Interviewer: The target's only tryptophan sits on a strand at the binding site, near a stretch rich in hydrophobic residues. The protein is a HicB family antitoxin from a type II toxin-antitoxin system, found in a candidate division KSB1 bacterium.

Its sequence is: MNKTQAGFIVLTVIFKFEDDVWTAECKELGTATFGDTIQEAERDIQEAILLHLNTLEQVGERERFFREHDIEIYPTKPQMMHIDLPFDPGILVSQRIEPVNQLVCA

The starting 81-residue minibinder is: MLSKEIREEYIRFAAENGIDEELAEENLDKLDEAVANGLPEKSAELVLEFFKQAWLGGELLEIEEVVKEEDGFHLDIPPKQ

Folding the sequences together gives this model.
Amino acid sequence: MNKTQAGFIVLTVIFKFEDDVWTAECKELGTATFGDTIQEAERDIQEAILLHLNTLEQVGERERFFREHDIEIYPTKPQMMHIDLPFDPGILVSQRIEPVNQLVCA
Amino acid sequence: MLSKEIREEYIRFAAENGIDEELAEENLDKLDEAVANGLPEKSAELVLEFFKQAWLGGELLEIEEVVKEEDGFHLDIPPKQ
């Protein structure tokens, strides 16, 4: 009987304000959303990330994708995340910790 | 310095949403320190808006450390998921 346990990955989301629109892009997944506010863009990128990860699992490509993009699965939740604030006031770069299921041999 | 209006708005948000006032004030104080060290006020305002959205999505973010780098500021935040 295979066991599953929670693992965690760290993703990077870049928020930018351009042309009166906020965009959010997940660097590792290549997904992007937009909104009239940073709140809309942040909410939508959360949903897009989950859909992308679910799709990778459904098609059996998750482990290959993580390896190709240097995405490491941590067995415990990282103790710290970071927000980077370049001196450009229209940019905010945040880390996002996402739980993922991984199979662990017993 | 963050303006008094912006600080009061964030404290009001915290009170309306059950966020500990002391934690909210700590976040504001750390952002004030960053602004005093060269962080644009607009960037600090963006962090507060980001924190509000995180709370509405179920995450309470607390700034543990602010570090000034050559190309910007780096905030260390313990995750709560």

How do they meet?

Designer: The binder's second strand pairs with the target strand running from Met81 to Leu85, while its third helix lies against target residues including Phe15, Trp22 and Gln39. All structures and binding changes here come from computer predictions, with nothing measured at the bench.

Interviewer: The first round changes the binder's glutamine 53 to alanine. That glutamine, in the third helix, rests on target Gln39. What happens?

Designer: It brings a predicted gain, so this becomes the parent sequence, the best design so far and the basis for further mutations. Ala53 still touches Gln39, and binder Leu46 now reaches target Leu92. A smaller side chain may let the helix settle closer.

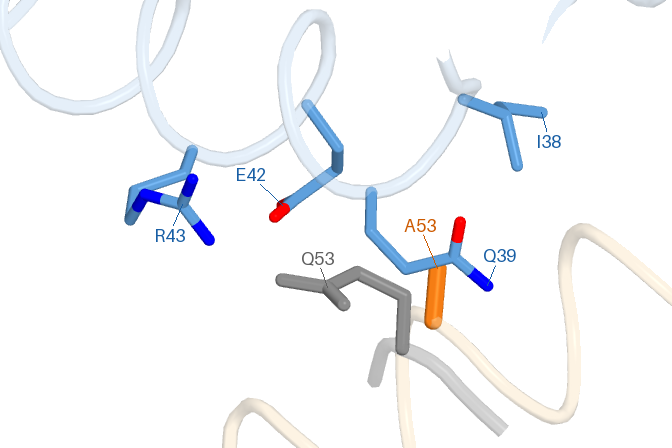
Glutamine 53 to alanine near target Gln39 and Glu42, with the old side chain gray, the new one orange and target residues blue. In every panel, a dashed line is a polar contact in that particular model; the description keeps to bonds found in a majority of the models.

Interviewer: Next come isoleucine 77 to valine and proline 78 to lysine, in the pairing strand. The isoleucine contacts target Met81 and Ile83, and the proline Met80.

Designer: The pair gives a predicted gain, and both are kept. Each position holds its contacts, including the backbone hydrogen bond to Met81. Binder Glu64 picks up Met80, while a few neighboring contacts fade. Replacing proline might relax the strand, but neither mutation can be credited alone.

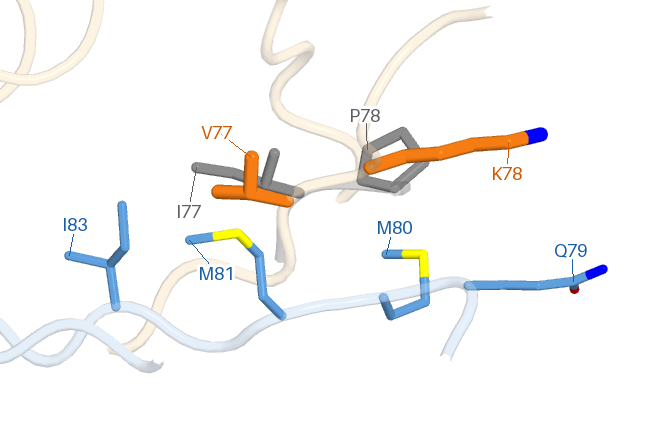
Isoleucine 77 to valine and proline 78 to lysine, beside target Met80, Met81 and Ile83.

Interviewer: What about alanine 53 to aspartate, glutamate 59 to asparagine, glycine 72 to phenylalanine and valine 77 to alanine together? Ala53 touches target Gln39, Glu59 forms a salt bridge with target Lys77, Gly72 grazes target Leu85 through Phe87, and Val77 contacts Met81 and Ile83.

Designer: The predicted loss is large. The binder shifts position, and none of the new residues holds a steady contact. Disturbing helix and strand at once probably unseats it, though the blame can't be divided.

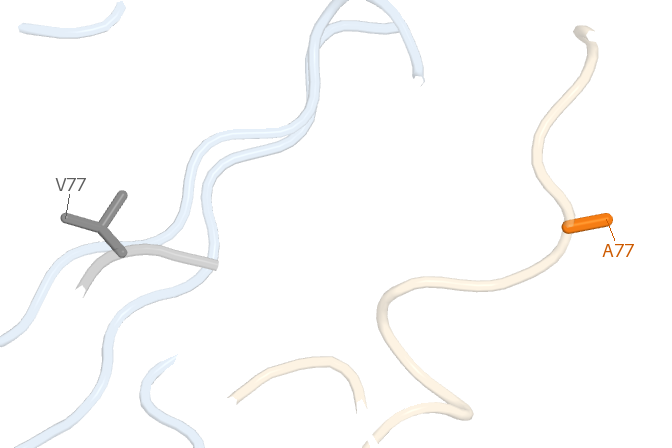
Valine 77 to alanine, with the old binder overlaid on the new pose and no target residue near enough to draw.

Interviewer: And lysine 52 to valine? This helix residue only brushes target Gln39.

Designer: The prediction hardly moves, and the parent sequence stays. Valine is equally distant, suggesting this position contributes little.

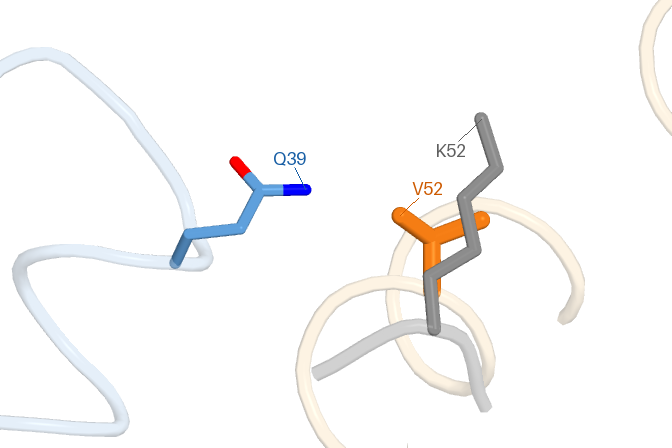
Lysine 52 to valine, near target Gln39.

Interviewer: Binder Leu75 makes a backbone hydrogen bond with target Ile83 and leans on Leu85. How does leucine 75 to tyrosine fare?

Designer: It causes a large predicted loss. Tyrosine keeps the hydrogen bond and touches both residues, so the contacts alone don't explain it. Its bulky ring and polar hydroxyl may fit poorly between these aliphatic side chains.

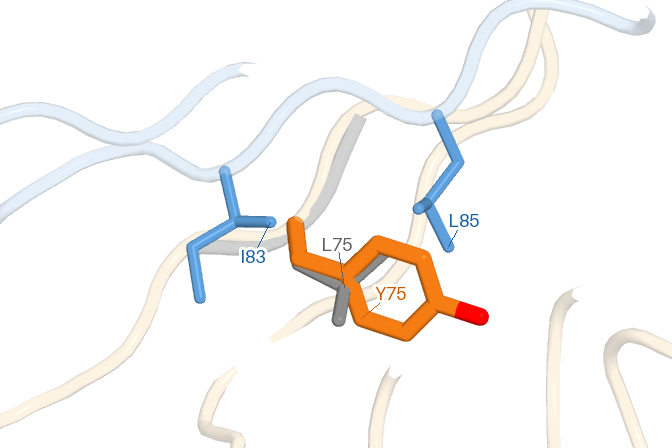
Leucine 75 to tyrosine, against target Ile83 and Leu85.

Interviewer: Then lysine 78 to leucine, where the lysine lies along target Met80?

Designer: Predicted binding is essentially level. Leucine touches Met80 and Gln79, and binder Asp76 regains Met80. The positive charge seems dispensable here, but the parent sequence retains lysine.

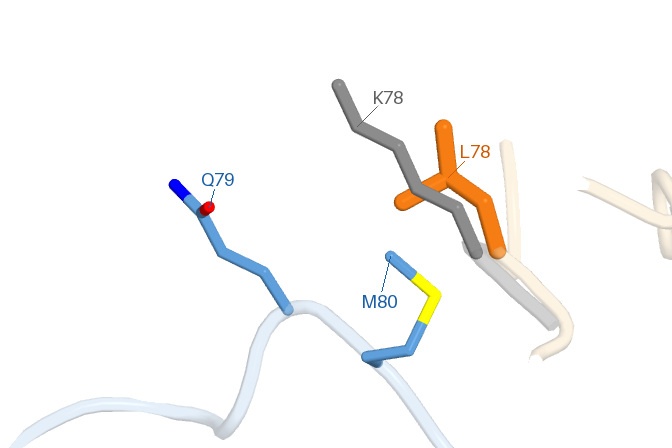
Lysine 78 to leucine, beside target Gln79 and Met80.

Interviewer: This round combines alanine 53 to lysine with histidine 74 to leucine. Ala53 touches target Gln39, while His74, in the strand, rests on target His82 and hydrogen bonds to it and Asp84.

Designer: Together they produce a predicted loss. Lys53 forms a salt bridge with target Glu42 and touches Arg43, but binder Leu46 and Phe50 lose target Leu92. Leu74 stays on His82 without hydrogen bonds, and binder Glu69 sits near the like-charged Asp84. A displaced helix or poorer polar matching could be responsible.

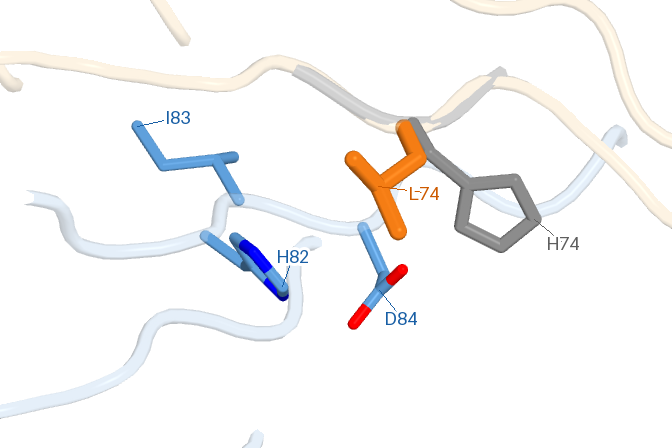
Histidine 74 to leucine, facing target His82, Ile83 and Asp84.

Interviewer: The binder's Phe50 projects from the helix onto target Phe15, Ile38, Ile83, Leu92 and Ser94. What does phenylalanine 50 to alanine do?

Designer: A predicted loss follows. Alanine makes no lasting contact, presumably leaving that largely hydrophobic pocket unfilled.

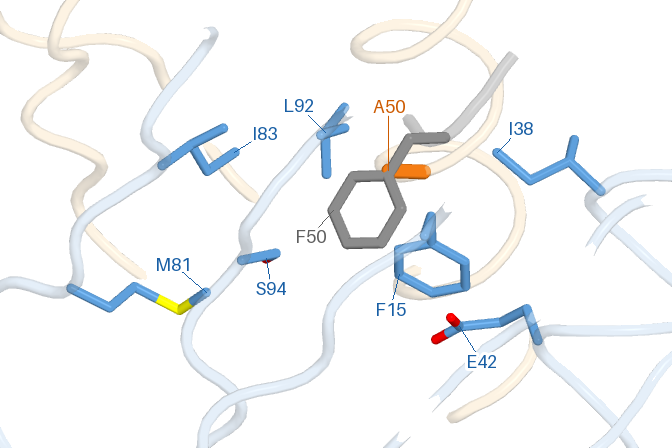
Phenylalanine 50 to alanine, among target residues including Phe15, Ile38, Ile83, Leu92 and Ser94.

Interviewer: How about aspartate 71 to glutamate, in a loop that skims target Pro86 and Phe87?

Designer: There is no appreciable predicted change, so it isn't kept. Glu71 adds a backbone hydrogen bond with Phe87, while binder Glu69 approaches target Asp84. These might offset each other, or both be minor.

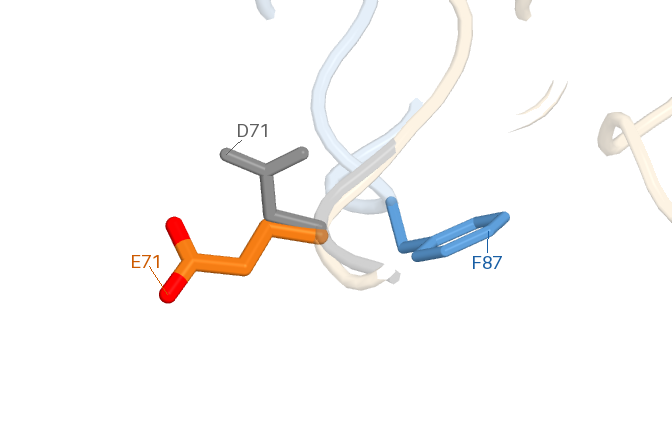
Aspartate 71 to glutamate, next to target Phe87.

Interviewer: Now valine 77 to lysine. The valine bonds to target Met81 through its backbone and nestles against Met81 and Ile83.

Designer: That comes out as a predicted loss. Lysine preserves those contacts and adds hydrogen bonds to target Ser94 and the Gln95 backbone. They may not repay the cost of putting a charge in hydrophobic surroundings.

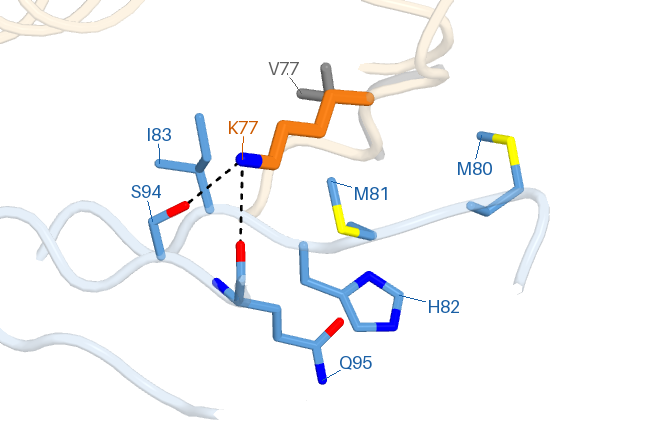
Valine 77 to lysine, with target Met81, Ile83, Ser94 and Gln95.

Interviewer: Glu69, on the binder's first strand, is just within reach of target Phe87. What of glutamate 69 to aspartate?

Designer: The prediction is much the same, and the parent sequence stands. Aspartate remains peripheral. Binder Lys68 meets Phe87, and His74 loses its hydrogen bond to target His82, which suggests that bond isn't essential.

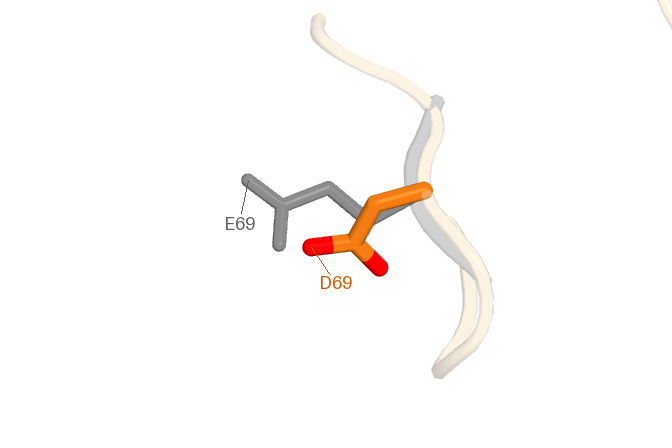
Glutamate 69 to aspartate, with no target residue close enough to show.

Interviewer: What does histidine 74 to arginine do, given the histidine's contact with target His82 and its hydrogen bonds to His82 and Asp84?

Designer: It yields a predicted gain and joins the parent sequence. Arginine lies on His82 without either hydrogen bond, binder Leu75 recovers target Ile83, and binder Glu69 comes near Asp84. A positive charge may suit that acidic neighborhood, although no salt bridge appears in this model.

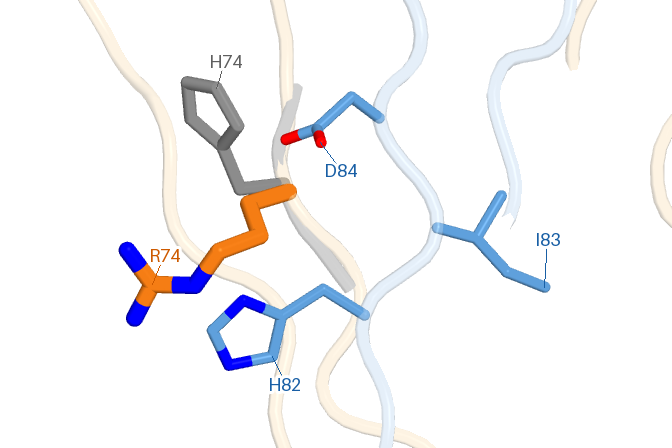
Histidine 74 to arginine, across from target His82, Ile83 and Asp84.

Interviewer: With binder Glu69 now close to the like charge of target Asp84, what about glutamate 69 to tryptophan?

Designer: The predicted effect is neutral, so glutamate stays. Tryptophan merely grazes target Phe87, and binder Arg74 forms a salt bridge with Asp84. The charges look better matched, and the contacts don't explain why that earns nothing.

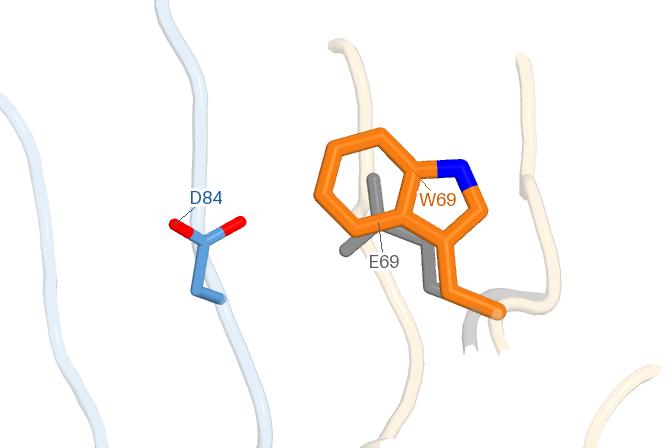
Glutamate 69 to tryptophan, near target Asp84.

Interviewer: Take aspartate 71 to arginine with phenylalanine 73 to arginine. Asp71 skirts target Pro86 and Phe87, while Phe73 rests on Phe87 and hydrogen bonds to Leu85 through its backbone.

Designer: Predicted binding holds steady, and neither is adopted. Arg71 has no stable partner, and Arg73 loses Phe87 but keeps the backbone bond. Strand pairing may matter more here than the ring.

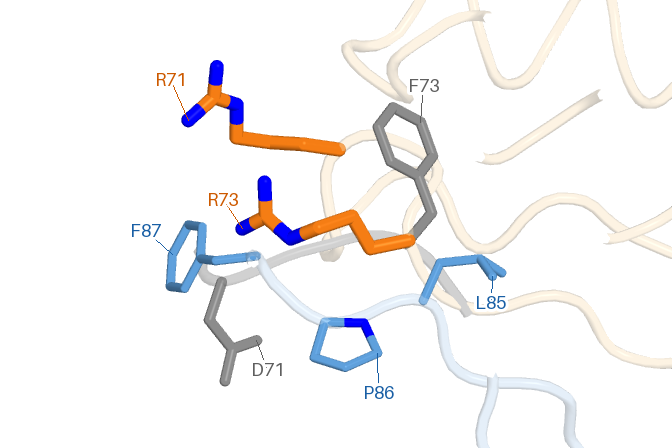
Phenylalanine 73 to arginine and aspartate 71 to arginine, by target Leu85, Pro86 and Phe87.

Interviewer: Another round groups glutamate 49 to tryptophan, phenylalanine 50 to tyrosine, phenylalanine 51 to tyrosine and lysine 78 to histidine. Glu49 hydrogen bonds to target Gln39, Phe50 fills the pocket, Phe51 brushes target Ile83, and Lys78 touches Met80.

Designer: This set suffers a large predicted loss. Trp49 trades Gln39 for target Ile38, while Tyr50 loses Ile38 and hydrogen bonds to Ser94. Tyr51 remains marginal, His78 moves to target Gln79, and binder Leu61 leaves Met81. Crowding around the pocket is plausible, but no single mutation is isolated.

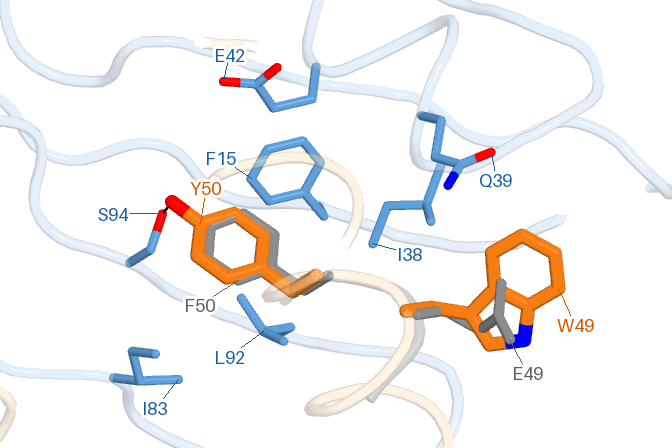
Phenylalanine 50 to tyrosine and glutamate 49 to tryptophan, near target Phe15, Ile38, Gln39 and Ser94.

Interviewer: Consider leucine 46 to valine, alanine 54 to lysine, glutamate 70 to proline and lysine 78 to arginine. In the helix, Leu46 touches target Trp22 and Leu92, and Ala54 has no steady partner. Glu70 grazes target Phe87 from a loop, and Lys78 lies on Met80.

Designer: The result is a predicted gain, and all four enter the parent sequence. Val46 keeps only Trp22, and Lys54 forms a salt bridge with target Glu42, despite nearing target Arg96. Pro70 and Arg78 keep their predecessors' contacts. Binder Pro40, Ser43 and Ala53 now reach target Phe87, Pro89 and Glu42, respectively. The salt bridge and a reseated helix could both help, but the credit belongs to the group.

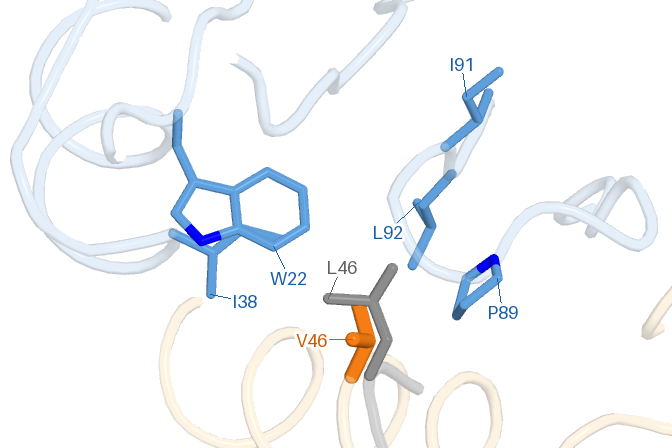
Leucine 46 to valine, surrounded by target Trp22, Ile38, Pro89, Ile91 and Leu92.

Interviewer: And lysine 42 to histidine, where the binder's helix meets target Pro89?

Designer: No real change is predicted, and lysine remains. Histidine also rests on Pro89, so either side chain apparently supplies enough surface.

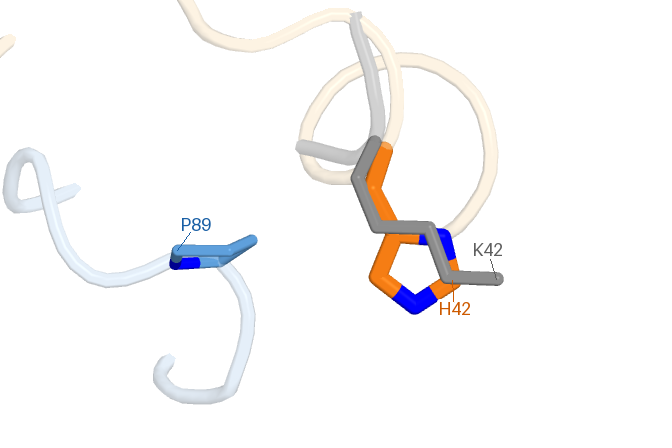
Lysine 42 to histidine, against target Pro89.

Interviewer: What about leucine 61 to alanine, glutamate 64 to proline, glutamate 69 to tyrosine and phenylalanine 73 to asparagine? From the first strand, Leu61 touches target Met81, Glu64 touches Met80, and Glu69 sits near Asp84. Phe73 pairs with target Leu85 and leans on Phe87.

Designer: They lead to a large predicted loss. The first three positions lose steady contact, and Asn73 keeps only its backbone bond. New salt bridges, from binder Glu59 to target Arg96 and binder Arg74 to target Asp84, don't compensate, and Glu59 also nears target Glu42. Lost packing or a proline distorting the sheet may be to blame.

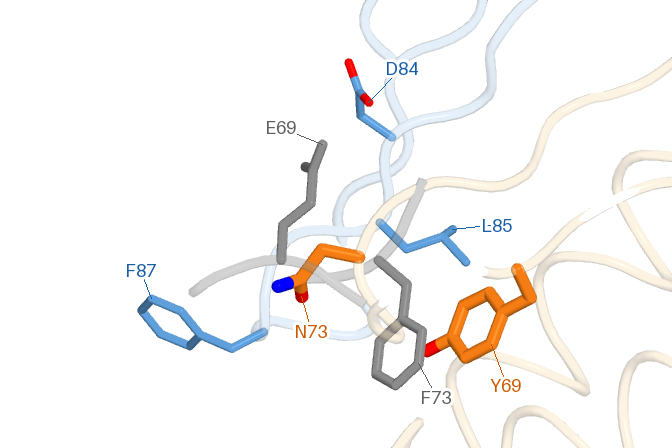
Phenylalanine 73 to asparagine and glutamate 69 to tyrosine, near target Asp84, Leu85 and Phe87.

Interviewer: How does glutamate 49 to threonine go? The glutamate hydrogen bonds to target Gln39, with its backbone involved too.

Designer: The prediction stays about even, leaving the parent sequence in place. Threonine touches target Ile38 instead, and binder Val77 loses its packing against Met81. The bonds to Gln39 appear replaceable.

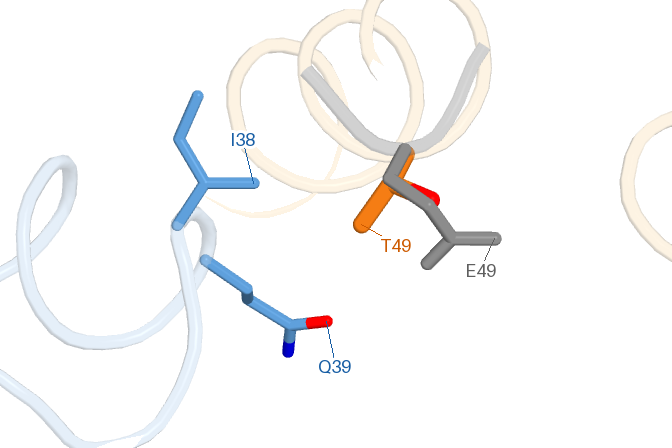
Glutamate 49 to threonine, beside target Ile38 and Gln39.

Interviewer: Which design comes out best overall?

Designer: The parent sequence from round sixteen, with a confidently modelled interface and a large predicted gain over the start. It carries Val46, Ala53, Lys54, Pro70, Arg74, Val77 and Arg78.

Its sequence is: MLSKEIREEYIRFAAENGIDEELAEENLDKLDEAVANGLPEKSAEVVLEFFKAKWLGGELLEIEEVVKEPDGFRLDVRPKQ

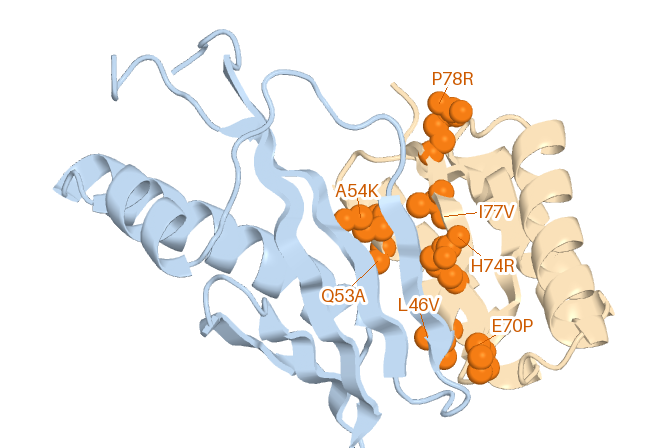
The final complex, with the target pale blue, the binder pale orange and side chains that differ from the start as orange spheres.

Interviewer: So what does this target want from a binder?

Designer: The predictions favor a strand whose backbone pairs with target Leu85, Ile83 and Met81 through binder positions 73, 75 and 77. They prefer leucine at 75 and a compact hydrophobic residue such as valine at 77, with arginine at 74 facing target His82 and Asp84.

On the binder's helix, they favor phenylalanine at 50 to fill the pocket by target Phe15, Ile83 and Leu92, and a small alanine at 53. Valine 46 against target Trp22 and lysine 54 against target Glu42 belong to the best design, though they are supported only as part of a group. Binder positions 42, 49, 52, 69, 71 and 78 tolerate the single substitutions tried.

The predictions argue against emptying the pocket, putting tyrosine at 75 or placing lysine at 77. Extra hydrogen bonds and salt bridges bring no dependable predicted gain, so a snug hydrophobic fit along the paired strand and helix comes first.